Tuning an antibody interface against wheat ribosomal protein bL33c

The starting design was a 232-residue antibody Fv set against the strands and loops of bL33c, a large ribosomal subunit protein from wheat (Triticum aestivum). Every structure and outcome here is a prediction from a structural model, plausible but untested by experiment.

Target: MAKGKDVRIRVILECISCVRKGANEESTGISRYSTQKNRHNTPGQLEFKKFCRYCRKHTTHHEIKK

Starting design: VH: QVQLVQSGAEVKKPGSSVKVSCKASGYTFTSYDIEWVRQAPGQGLEWMGIINPGDDDKDYNQRFKGRVTITADESTSTAYMELSSLRSEDTAVYYCARSSRSYRPALDLWGQGTLVTVSS VL: DIVMTQTPLSLSVTPGQPASISCRSSQSLLDSKGRNLLHWYLQKPGQSPQLLIYEASNRASGVPDRFSGSGSGTDFTLKISRVEAEDVGVYYCMQDYEHPPTFGQGTKLEIK

Backbone model:
């Protein structure tokens, strides 16, 4: 294993509900959070429940691919 | 008339708590979120947190972690913000504001502000 | 947190003349649906802030059409085509793109 044991990267979490909804009557924003993860300790995409101001409740936020 | 009316100014000692009220009138209280923003003397605006009064779901700015509690009472159409473990740098005007449904959660209605002074 | 930087921090304008205020964000505020999540507020002396412009370019209800907003991505501008005495106060931009929402430091507009 290489020596990159403490490589932390910034990832963006987006509200799945916001992304899946099209523009309803008016435009809607997409809730985003920034967090860090250790690439070696969390190889999969992150998923958390976070408050979404556009859905007005906690919704699933999913790490987006760059 | 659509408005948010806040409780009066308070003077507090370091280490104590303050609870500011924000009474909504003229619109359906549970249909809009209430957000809290503060402004230290001569400084800019700082976002504190948000509550959905309909289901009590809420969120906070991490910089206030553990010190801020936001609540709402549907029966009185009133939101509350409580800040604990007060320090002198918490001296500020505290605003409640309504998240606009027509403006994609922009803050379209603001209370008059509540001055909280923390001094020994 | 996204840093919002306003310029100038203050300006003094002769009544009837135009004014322009810049807001720059540390990251793009343009979402995947083509919206710029940037809002402008005015705080008149002794008053609470009031919404002027939402999503970079849309005037809030009751805001005179001498106010206009423009820009995209990281660079945004608020323009007043003809400044009136009632326009004095501090102007703030605010991003709603990434939690937590953050404000610019403000631009004080005065009449000279």
């Amino acid at each position: 294993m290489a020596k990159g044991k403490d490589v932390r990267i910034r990832v963006i979490l987006e509200c799945i509900s916001c992304v899946r909804k099209g523009a309803n009557e008016e435009s809607t924003g997409i809730s985003r959070y920034s967090t860090q993860k250790n690439r070696h300790n969390t190889p999969g995409q992150l998923e958390f429940k976070k408050f979404c101001r556009y859905c007005r409740k906690h919704t699933t936020h999913h790490e987006i691919k760059k | 008339q659509v408005q948010l009316v806040q409780s009066g100014a308070e003077v507090k000692k370091p280490g104590s708590s303050v609870k500011v009220s924000c009474k909504a009138s003229g619109y359906t209280f549970t249909s809009y979120d209430i957000e809290w923003v503060r402004q230290a003397p001569g400084q800019g605006l700082e976002w504190m947190g948000i509550i959905n009064p309909g289901d009590d779901d809420k969120d906070y700015n991490q910089r206030f972690k553990g010190r801020v509690t936001i609540t709402a009472d549907e029966s009185t159409s009133t939101a509350y913000m409580e800040l604990s473990s007060l320090r002198s740098e918490d001296t500020a005007v505290y605003y409640c504001a309504r998240s606009s449904r027509s403006y994609r959660p922009a803050l379209d209605l603001w209370g008059q502000g509540t001055l909280v002074t923390v001094s020994s | 947190d996204i840093v919002m930087t306003q310029t100038p921090l203050s300006l003094s304008v002769t009544p009837g003349q135009p004014a322009s205020i810049s807001c720059r964000s540390s990251q793009s505020l343009l979402d995947s649906k083509g919206r710029n999540l940037l809002h402008w507020y005015l705080q008149k002396p002794g008053q609470s802030p009031q919404l002027l412009i939402y999503e970079a370019s849309n005037r809030a209800s009751g805001v005179p059409d001498r106010f206009s907003g423009s820009g995209s991505g990281t660079d945004f501008t608020l323009k007043i085509s003809r400044v009136e005495a009632e326009d004095v106060g501090v102007y703030y931009c605010m991003q709603d793109y990434e939690h937590p929402p953050t404000f610019g430091q403000g631009t004080k507009l005065e009449i000279k």

Numbering is sequential along each chain, not by an antibody scheme. Antibody residues carry VH or VL, and unprefixed residues belong to the target.

The Fv met the target's arginines with acids. VH Asp33 formed a salt bridge with Arg56, while VH Glu35 and VL Asp96 paired with Arg53. CDR-H2 lay against Phe51, Lys57 and His58, and CDR-L3 ran along the strand carrying Arg32 and Tyr33. CDR-H3 and CDR-L1 reached the loop from Glu26 to Ile30. Each design was made from the best so far, called the parent, and compared with it.

Design 1 combined VH D33L with VL Y97F. The modelled interaction was about as strong as before, and neither was kept. In CDR-H1, leucine gave up the salt bridge to Arg56 and lay against both Arg53 and Arg56. In CDR-L3, phenylalanine stayed against Arg32 without the tyrosine's hydrogen bond. Arginine has a hydrocarbon stem as well as a charged tip, so new packing may have offset the lost polar contacts.

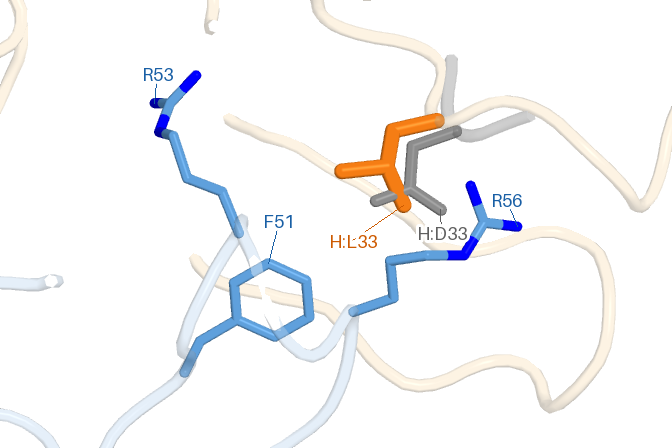
VH D33L beside Phe51, Arg53 and Arg56, with the old side chain gray, the new one orange and target residues blue. Here and below, any dashes link polar atoms that lie close in one sampled model; the text goes by what most predictions agree on, which may be fewer bonds.

Design 2 joined VH D33L to VH S99D and VH P105N in CDR-H3. The modelled interface improved, making this the parent. The leucine again traded a salt bridge for packing. VH Asp99 grazed Arg56, where serine had made no steady contact, and VH Asn105 kept the proline's contact with Tyr54 but not with Arg53. An acid near these arginines may have made up for the charge removed by D33L, though no mutation was tested alone.

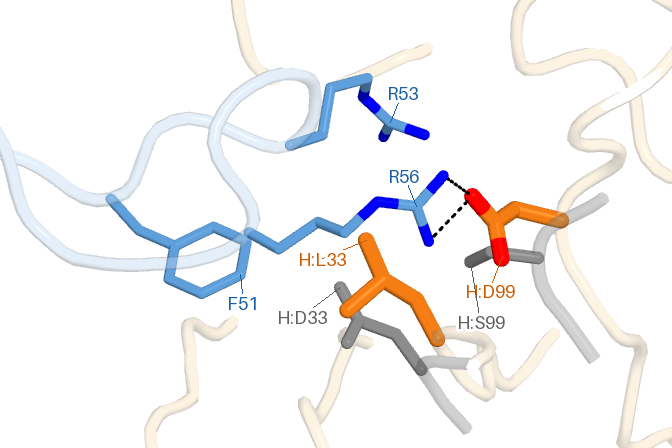
VH D33L and VH S99D with Phe51, Arg53 and Arg56.

Design 3, with VH D57V and VH R104V, weakened the modelled interaction and was dropped. VH Asp57 in CDR-H2 had hydrogen-bonded to the backbone and side chain of His58. Valine still rested against Phe51, Lys57 and His58, but its side chain cannot make those bonds, a likely cost. The CDR-H3 mutation merely exchanged a faint contact with Ser27 for one with Tyr54.

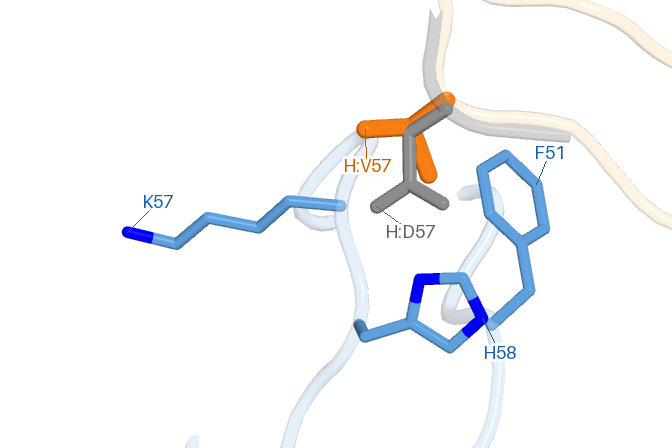
VH D57V with Phe51, Lys57 and His58.

With VH K58M and VL L37K in design 4, the modelled interaction got stronger, and both were carried forward. VL Leu37 in CDR-L1 had rested on Gly29. The longer lysine donated a hydrogen bond to the Thr28 backbone and lay against Tyr54. Nearby, VH Asn105 gained a bond to Thr28, and VL Arg35 one to the Ser27 backbone. VH position 58 stayed at the fringe of Phe51 and His58, so a firmer hold on the loop seems the likelier explanation.

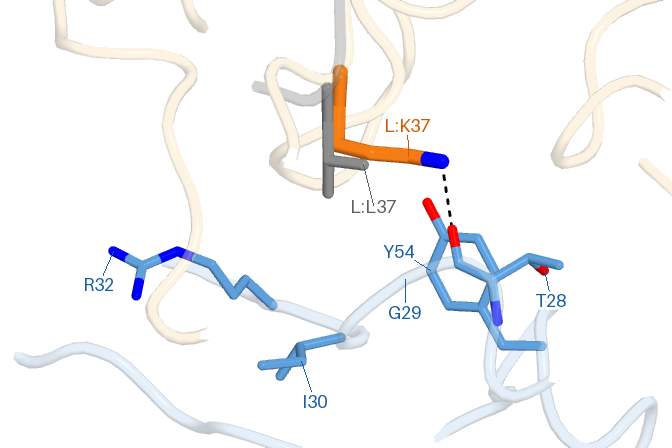
VL L37K among Thr28, Gly29, Ile30, Arg32 and Tyr54.

Design 5 carried VH M58T and VL H99V, which left the modelled interface much the same and were not kept. Threonine skimmed Phe51 and His58 as methionine had. Valine preserved the histidine's contact with Tyr33 and its backbone-to-backbone hydrogen bond with Arg32, a bond that needs no particular side chain.

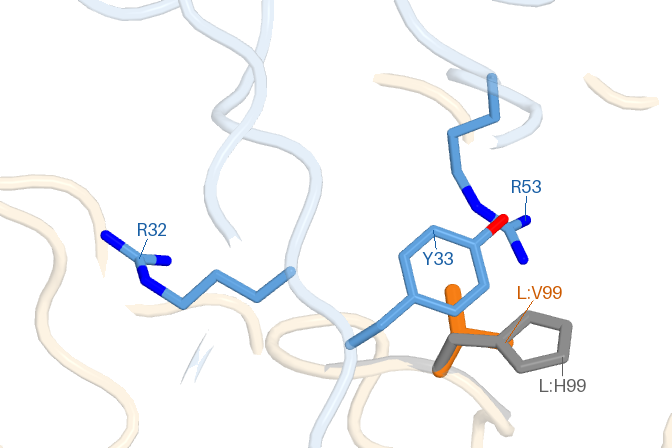
VL H99V near Arg32, Tyr33 and Arg53.

Design 6 introduced VH I50Q, VL R35H and VL K37Y. Together they were expected neither to help nor to hurt, so the parent stayed. Glutamine remained against Phe51 and replaced the isoleucine's packing against Arg53 with a hydrogen bond. Histidine lost the arginine's hold on Ser27 through Gly29. Tyrosine bonded to the backbone of Ile30 instead of Thr28, while covering Gly29 and Tyr54. The gains and losses apparently balanced.

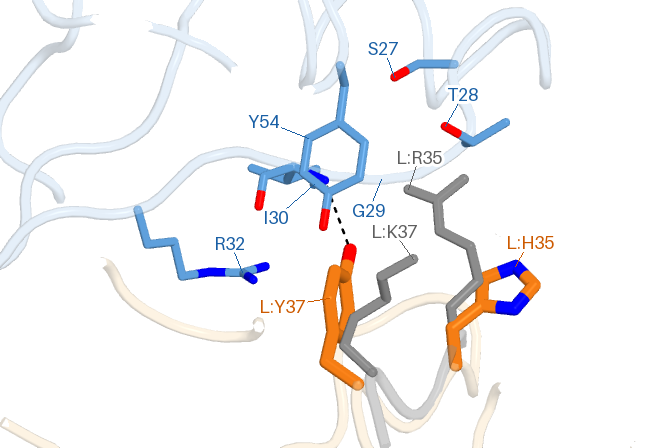
VL K37Y and VL R35H beside Ser27 through Ile30, Arg32 and Tyr54.

In design 7, VH R104V and VH N105P made the modelled interaction slightly weaker and were set aside. Both old side chains had engaged Thr28, the arginine by packing and the asparagine by a hydrogen bond. Valine only brushed Ser27, and the restored proline hardly reached Tyr54. This suggests that CDR-H3 contact with Thr28 and Tyr54 was modestly useful.

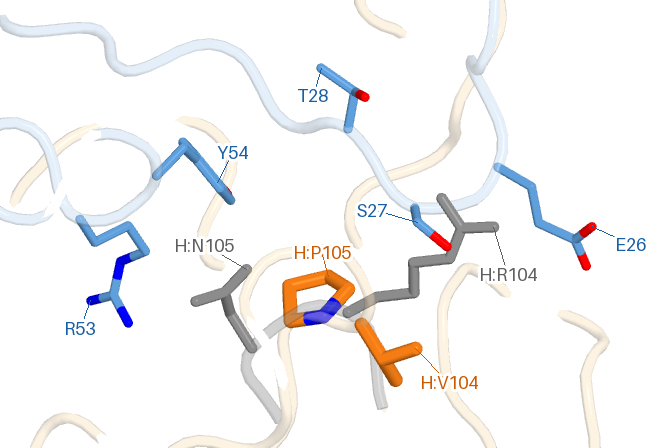
VH N105P and VH R104V with Glu26, Ser27, Thr28, Arg53 and Tyr54.

Design 8 paired VL S32V with VL H99E. The modelled interface held level, and the parent was retained. Valine, like serine, stayed at the edge of Ile30. Glutamate kept the histidine's contacts with Arg32 and Tyr33 and added a salt bridge to Arg53. That arginine already had VH Glu35 and VH Asp99 as partners, so another acid may have had little to add.

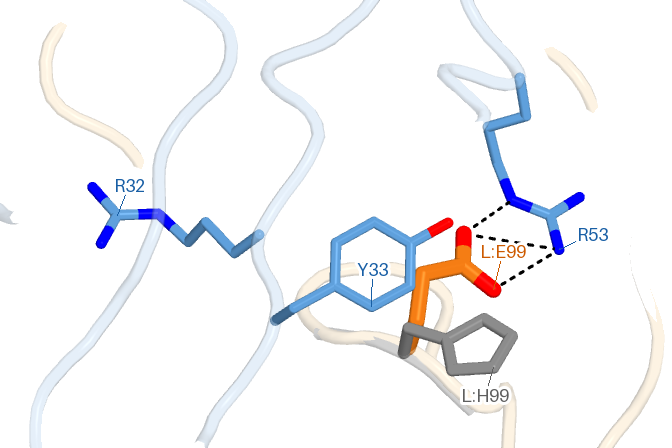
VL H99E with Arg32, Tyr33 and Arg53.

Design 9 brought in VH E35Y, VH N52Y and VH M58W. The modelled interface deteriorated sharply, and all were discarded. Replacing VH Glu35 removed its salt bridge to Arg53, and the bridge from VH Asp99 went too. VH Tyr52 leaned on Arg56 but lost the asparagine's bond to that residue's backbone, while the tryptophan remained peripheral. Stripping Arg53 of acidic partners is a plausible cause, though the bulky rings may also have crowded the site.

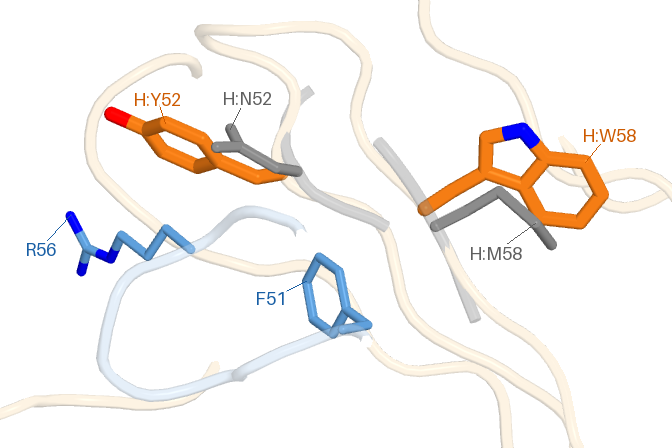
VH N52Y and VH M58W near Phe51 and Arg56.

VH N105Q and VL R35G, in design 10, made no real difference to the modelled interaction and were not adopted. Glutamine stayed against Tyr54 but lost the asparagine's bond to Thr28, and glycine gave up the arginine's contacts along the same loop. VH Arg104 shifted from Thr28 to hydrogen-bond with Ser27, perhaps compensating.

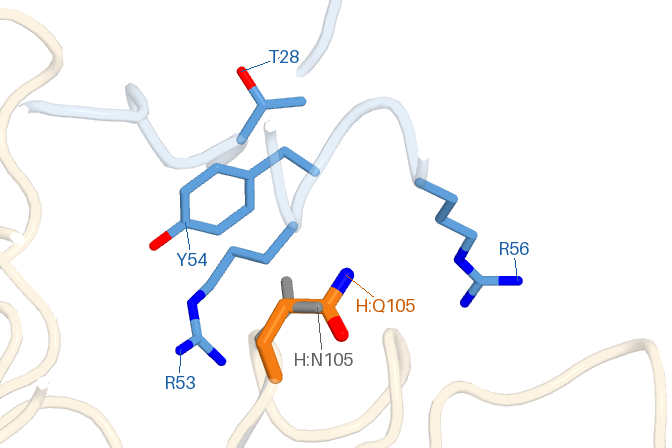
VH N105Q with Thr28, Arg53, Tyr54 and Arg56.

Design 11 combined VH R101F, VL K33F and VL H99M. The modelled interface was about equal to that of the parent, which stayed. VH Phe101 settled against Thr28, removing a positive charge near Arg56 but also the arginine's bond to the Tyr54 backbone. VL Phe33 exchanged the lysine's bonds to the Cys18 and Val19 backbone for packing against Gly22, Ala23 and Ile30. Methionine reproduced the histidine's contacts. The trades seem to have been even.

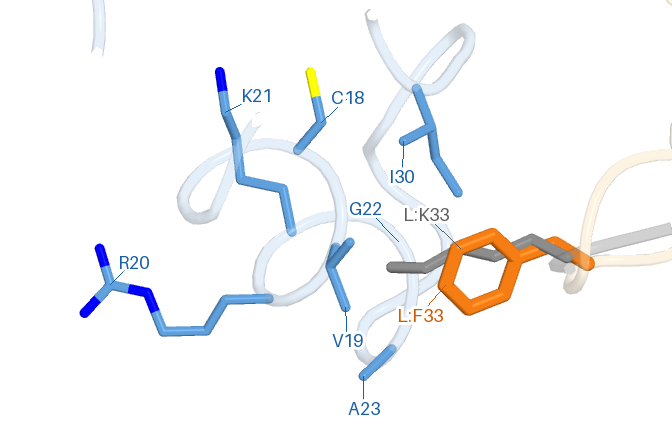
VL K33F beside Cys18 through Ala23 and Ile30.

The mutations in design 12, VH D59W and VL Y97E, were expected to hurt and went no further. Tryptophan spread over Tyr33, Lys50 and Phe51 but lost the aspartate's hydrogen bond to Tyr33. Glutamate formed a salt bridge with Arg32 in place of the tyrosine's packing and hydrogen bond. Either loss could have been responsible, and neither the wider contact nor the charge pair made up the difference.

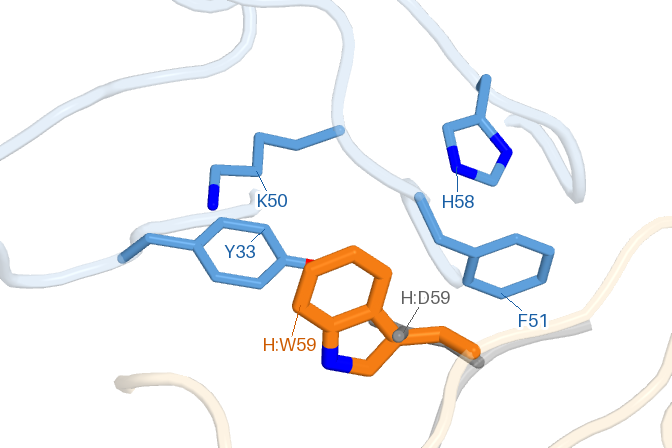
VH D59W with Tyr33, Lys50, Phe51 and His58.

Design 13 had VH M58T and VL P101L. The modelled interaction was essentially unchanged, so neither was taken up. Threonine again sat at the margin. Leucine in CDR-L3 settled against Arg53, which proline had scarcely reached, and VL Asp96 gained a salt bridge to that arginine while VH Ile50 lost contact with it. The contacts do not make clear why this brought no gain.

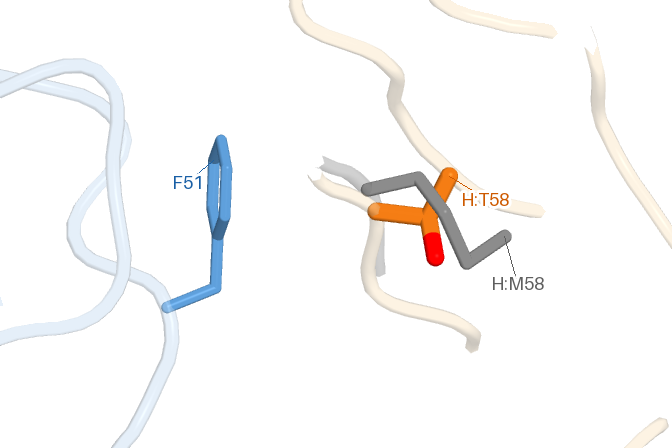
VH M58T beside Phe51.

Design 14 altered CDR-L1 with VL D31Y and VL K33I. The modelled interface neither improved nor deteriorated, leaving the parent in place. Where aspartate had touched Ile30, tyrosine lay along Thr28 and Gly29 and bonded to the Thr28 backbone. That may have offset the isoleucine, which lost the lysine's hold on Cys18 and Val19 and found no lasting partner.

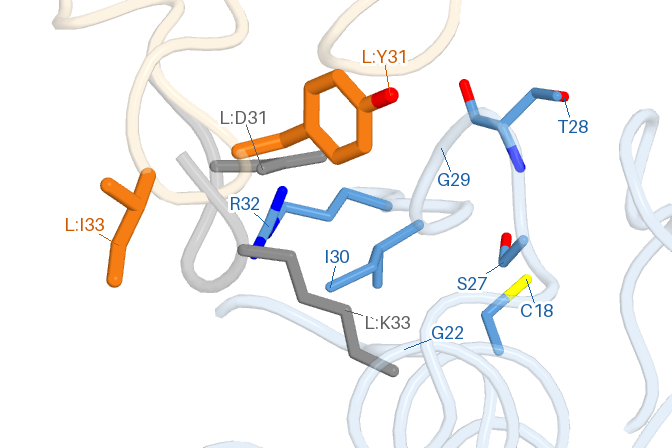
VL D31Y and VL K33I with Cys18, Gly22, Ser27 through Ile30 and Arg32.

With VL D96W, VL Y97Q and VL P101Q in design 15, the modelled interaction got far weaker, and the set was rejected. Tryptophan pressed against Arg53, removing a nearby acid and the bond from the VL Asp96 backbone to Tyr54. VL Gln97 kept little of the tyrosine's contact with Arg32. VL Gln101 did hydrogen-bond to Arg53, but VH Asp99 lost its salt bridge there. Disturbing both arginine sites at once probably explains the large drop.

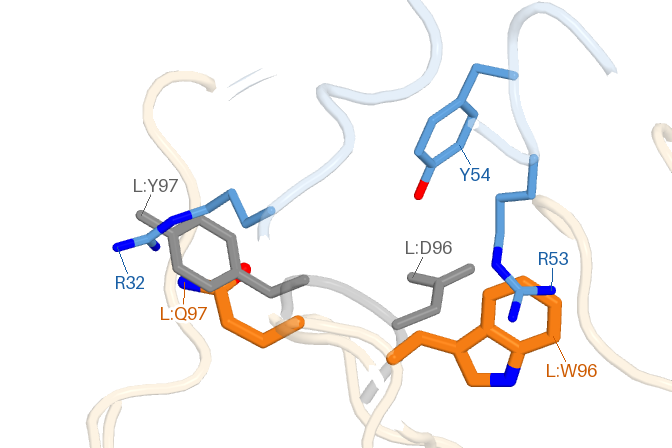
VL D96W and VL Y97Q with Arg32, Arg53 and Tyr54.

Design 16 carried VH S31W, VL D31L and VL S32L. The modelled interface deteriorated slightly, and the parent stood. Tryptophan added nothing to the bond that the serine's backbone had made with Arg56. VL Leu31 touched Gly29 as well as Ile30, and VL Leu32 grazed Gly22 instead of Ile30. These hydrophobic side chains may have found too little surface to cover, though the contacts give no clear cause.

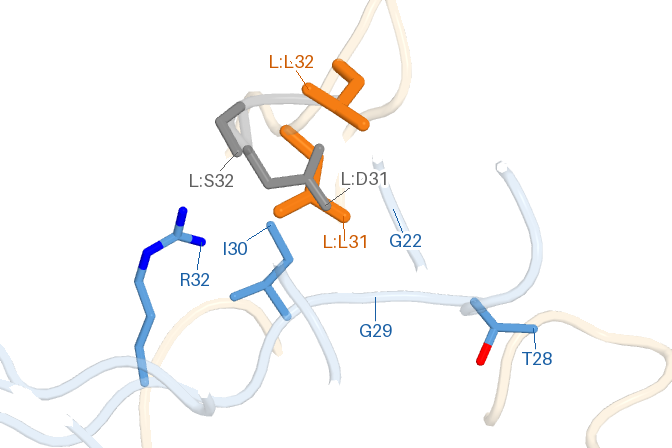
VL D31L and VL S32L near Gly22, Thr28, Gly29, Ile30 and Arg32.

In design 17, VH D57N and VH R104Y left the modelled interaction about where it was and were not kept. Tyrosine rested on Thr28 as arginine had, and asparagine preserved the aspartate's hydrogen bonds to His58. Set beside the valine of design 3, this suggests that VH position 57 depended on hydrogen bonding more than on charge.

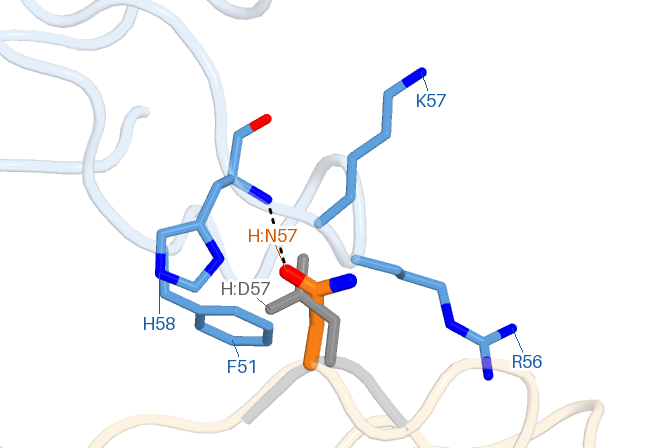
VH D57N with Phe51, Arg56, Lys57 and His58.

Design 18 paired VL Y97F with VL P101L. The modelled interface improved slightly, and both were kept. Phenylalanine stayed against Arg32 despite losing the tyrosine's hydrogen bond, and leucine made fuller contact with Arg53 than proline had. VL Asp96 gained a salt bridge to Arg53 and a hydrogen bond to Tyr54. Each mutation had appeared earlier in a design that changed little, so neither can take the credit alone.

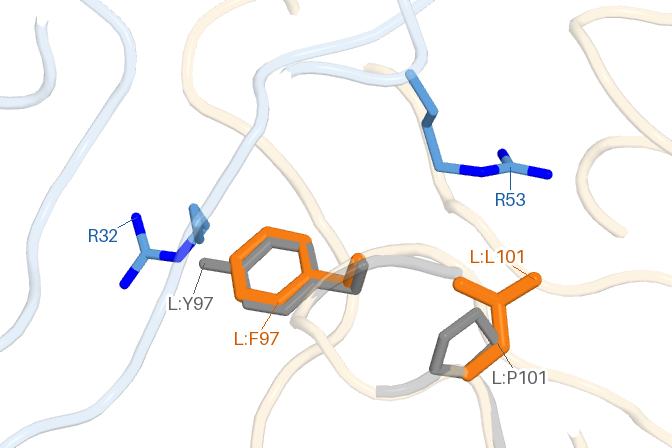
VL Y97F and VL P101L with Arg32 and Arg53.

Design 18 was the best overall, carrying VH D33L, K58M, S99D and P105N, and VL L37K, Y97F and P101L. Its modelled interface was far better than the starting one, though predicted with only moderate confidence.

Final design: VH: QVQLVQSGAEVKKPGSSVKVSCKASGYTFTSYLIEWVRQAPGQGLEWMGIINPGDDDMDYNQRFKGRVTITADESTSTAYMELSSLRSEDTAVYYCARDSRSYRNALDLWGQGTLVTVSS VL: DIVMTQTPLSLSVTPGQPASISCRSSQSLLDSKGRNKLHWYLQKPGQSPQLLIYEASNRASGVPDRFSGSGSGTDFTLKISRVEAEDVGVYYCMQDFEHPLTFGQGTKLEIK

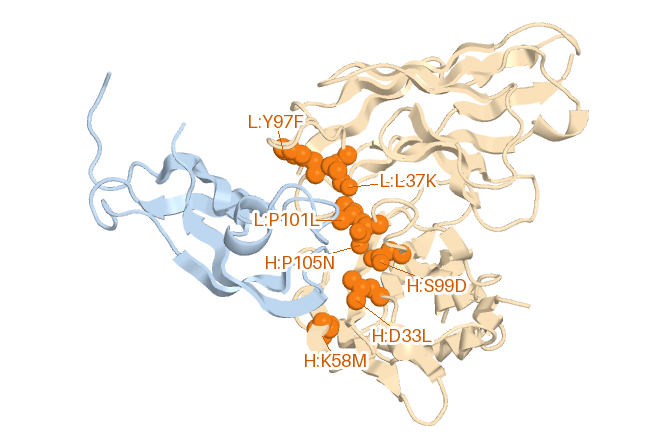
The final complex, with the target pale blue, the binder pale orange and side chains that differ from the start as orange spheres.

Against this target, the predictions favor surrounding Arg53 with acids at VH 35, VH 99 and VL 96, along with leucines at VH 33, which also meets Arg56, and VL 101. They favor an aromatic ring at VL 97 against Arg32, and small hydrogen-bonding side chains at VH 52, VH 57 and VH 59 for Arg56, His58 and Tyr33, respectively. The Thr28 loop and Tyr54 suit residues that can both pack and donate a hydrogen bond, such as lysine or tyrosine at VL 37 and asparagine at VH 105. VL 99, which bonds through its backbone, accepts varied side chains.

The changes to avoid, each inferred from mutations made in combination, are large aromatics in place of the acids at VH 35, VH 59 or VL 96, a nonpolar residue at VH 57, valine at VH 104, and loss of the ring at VL 97.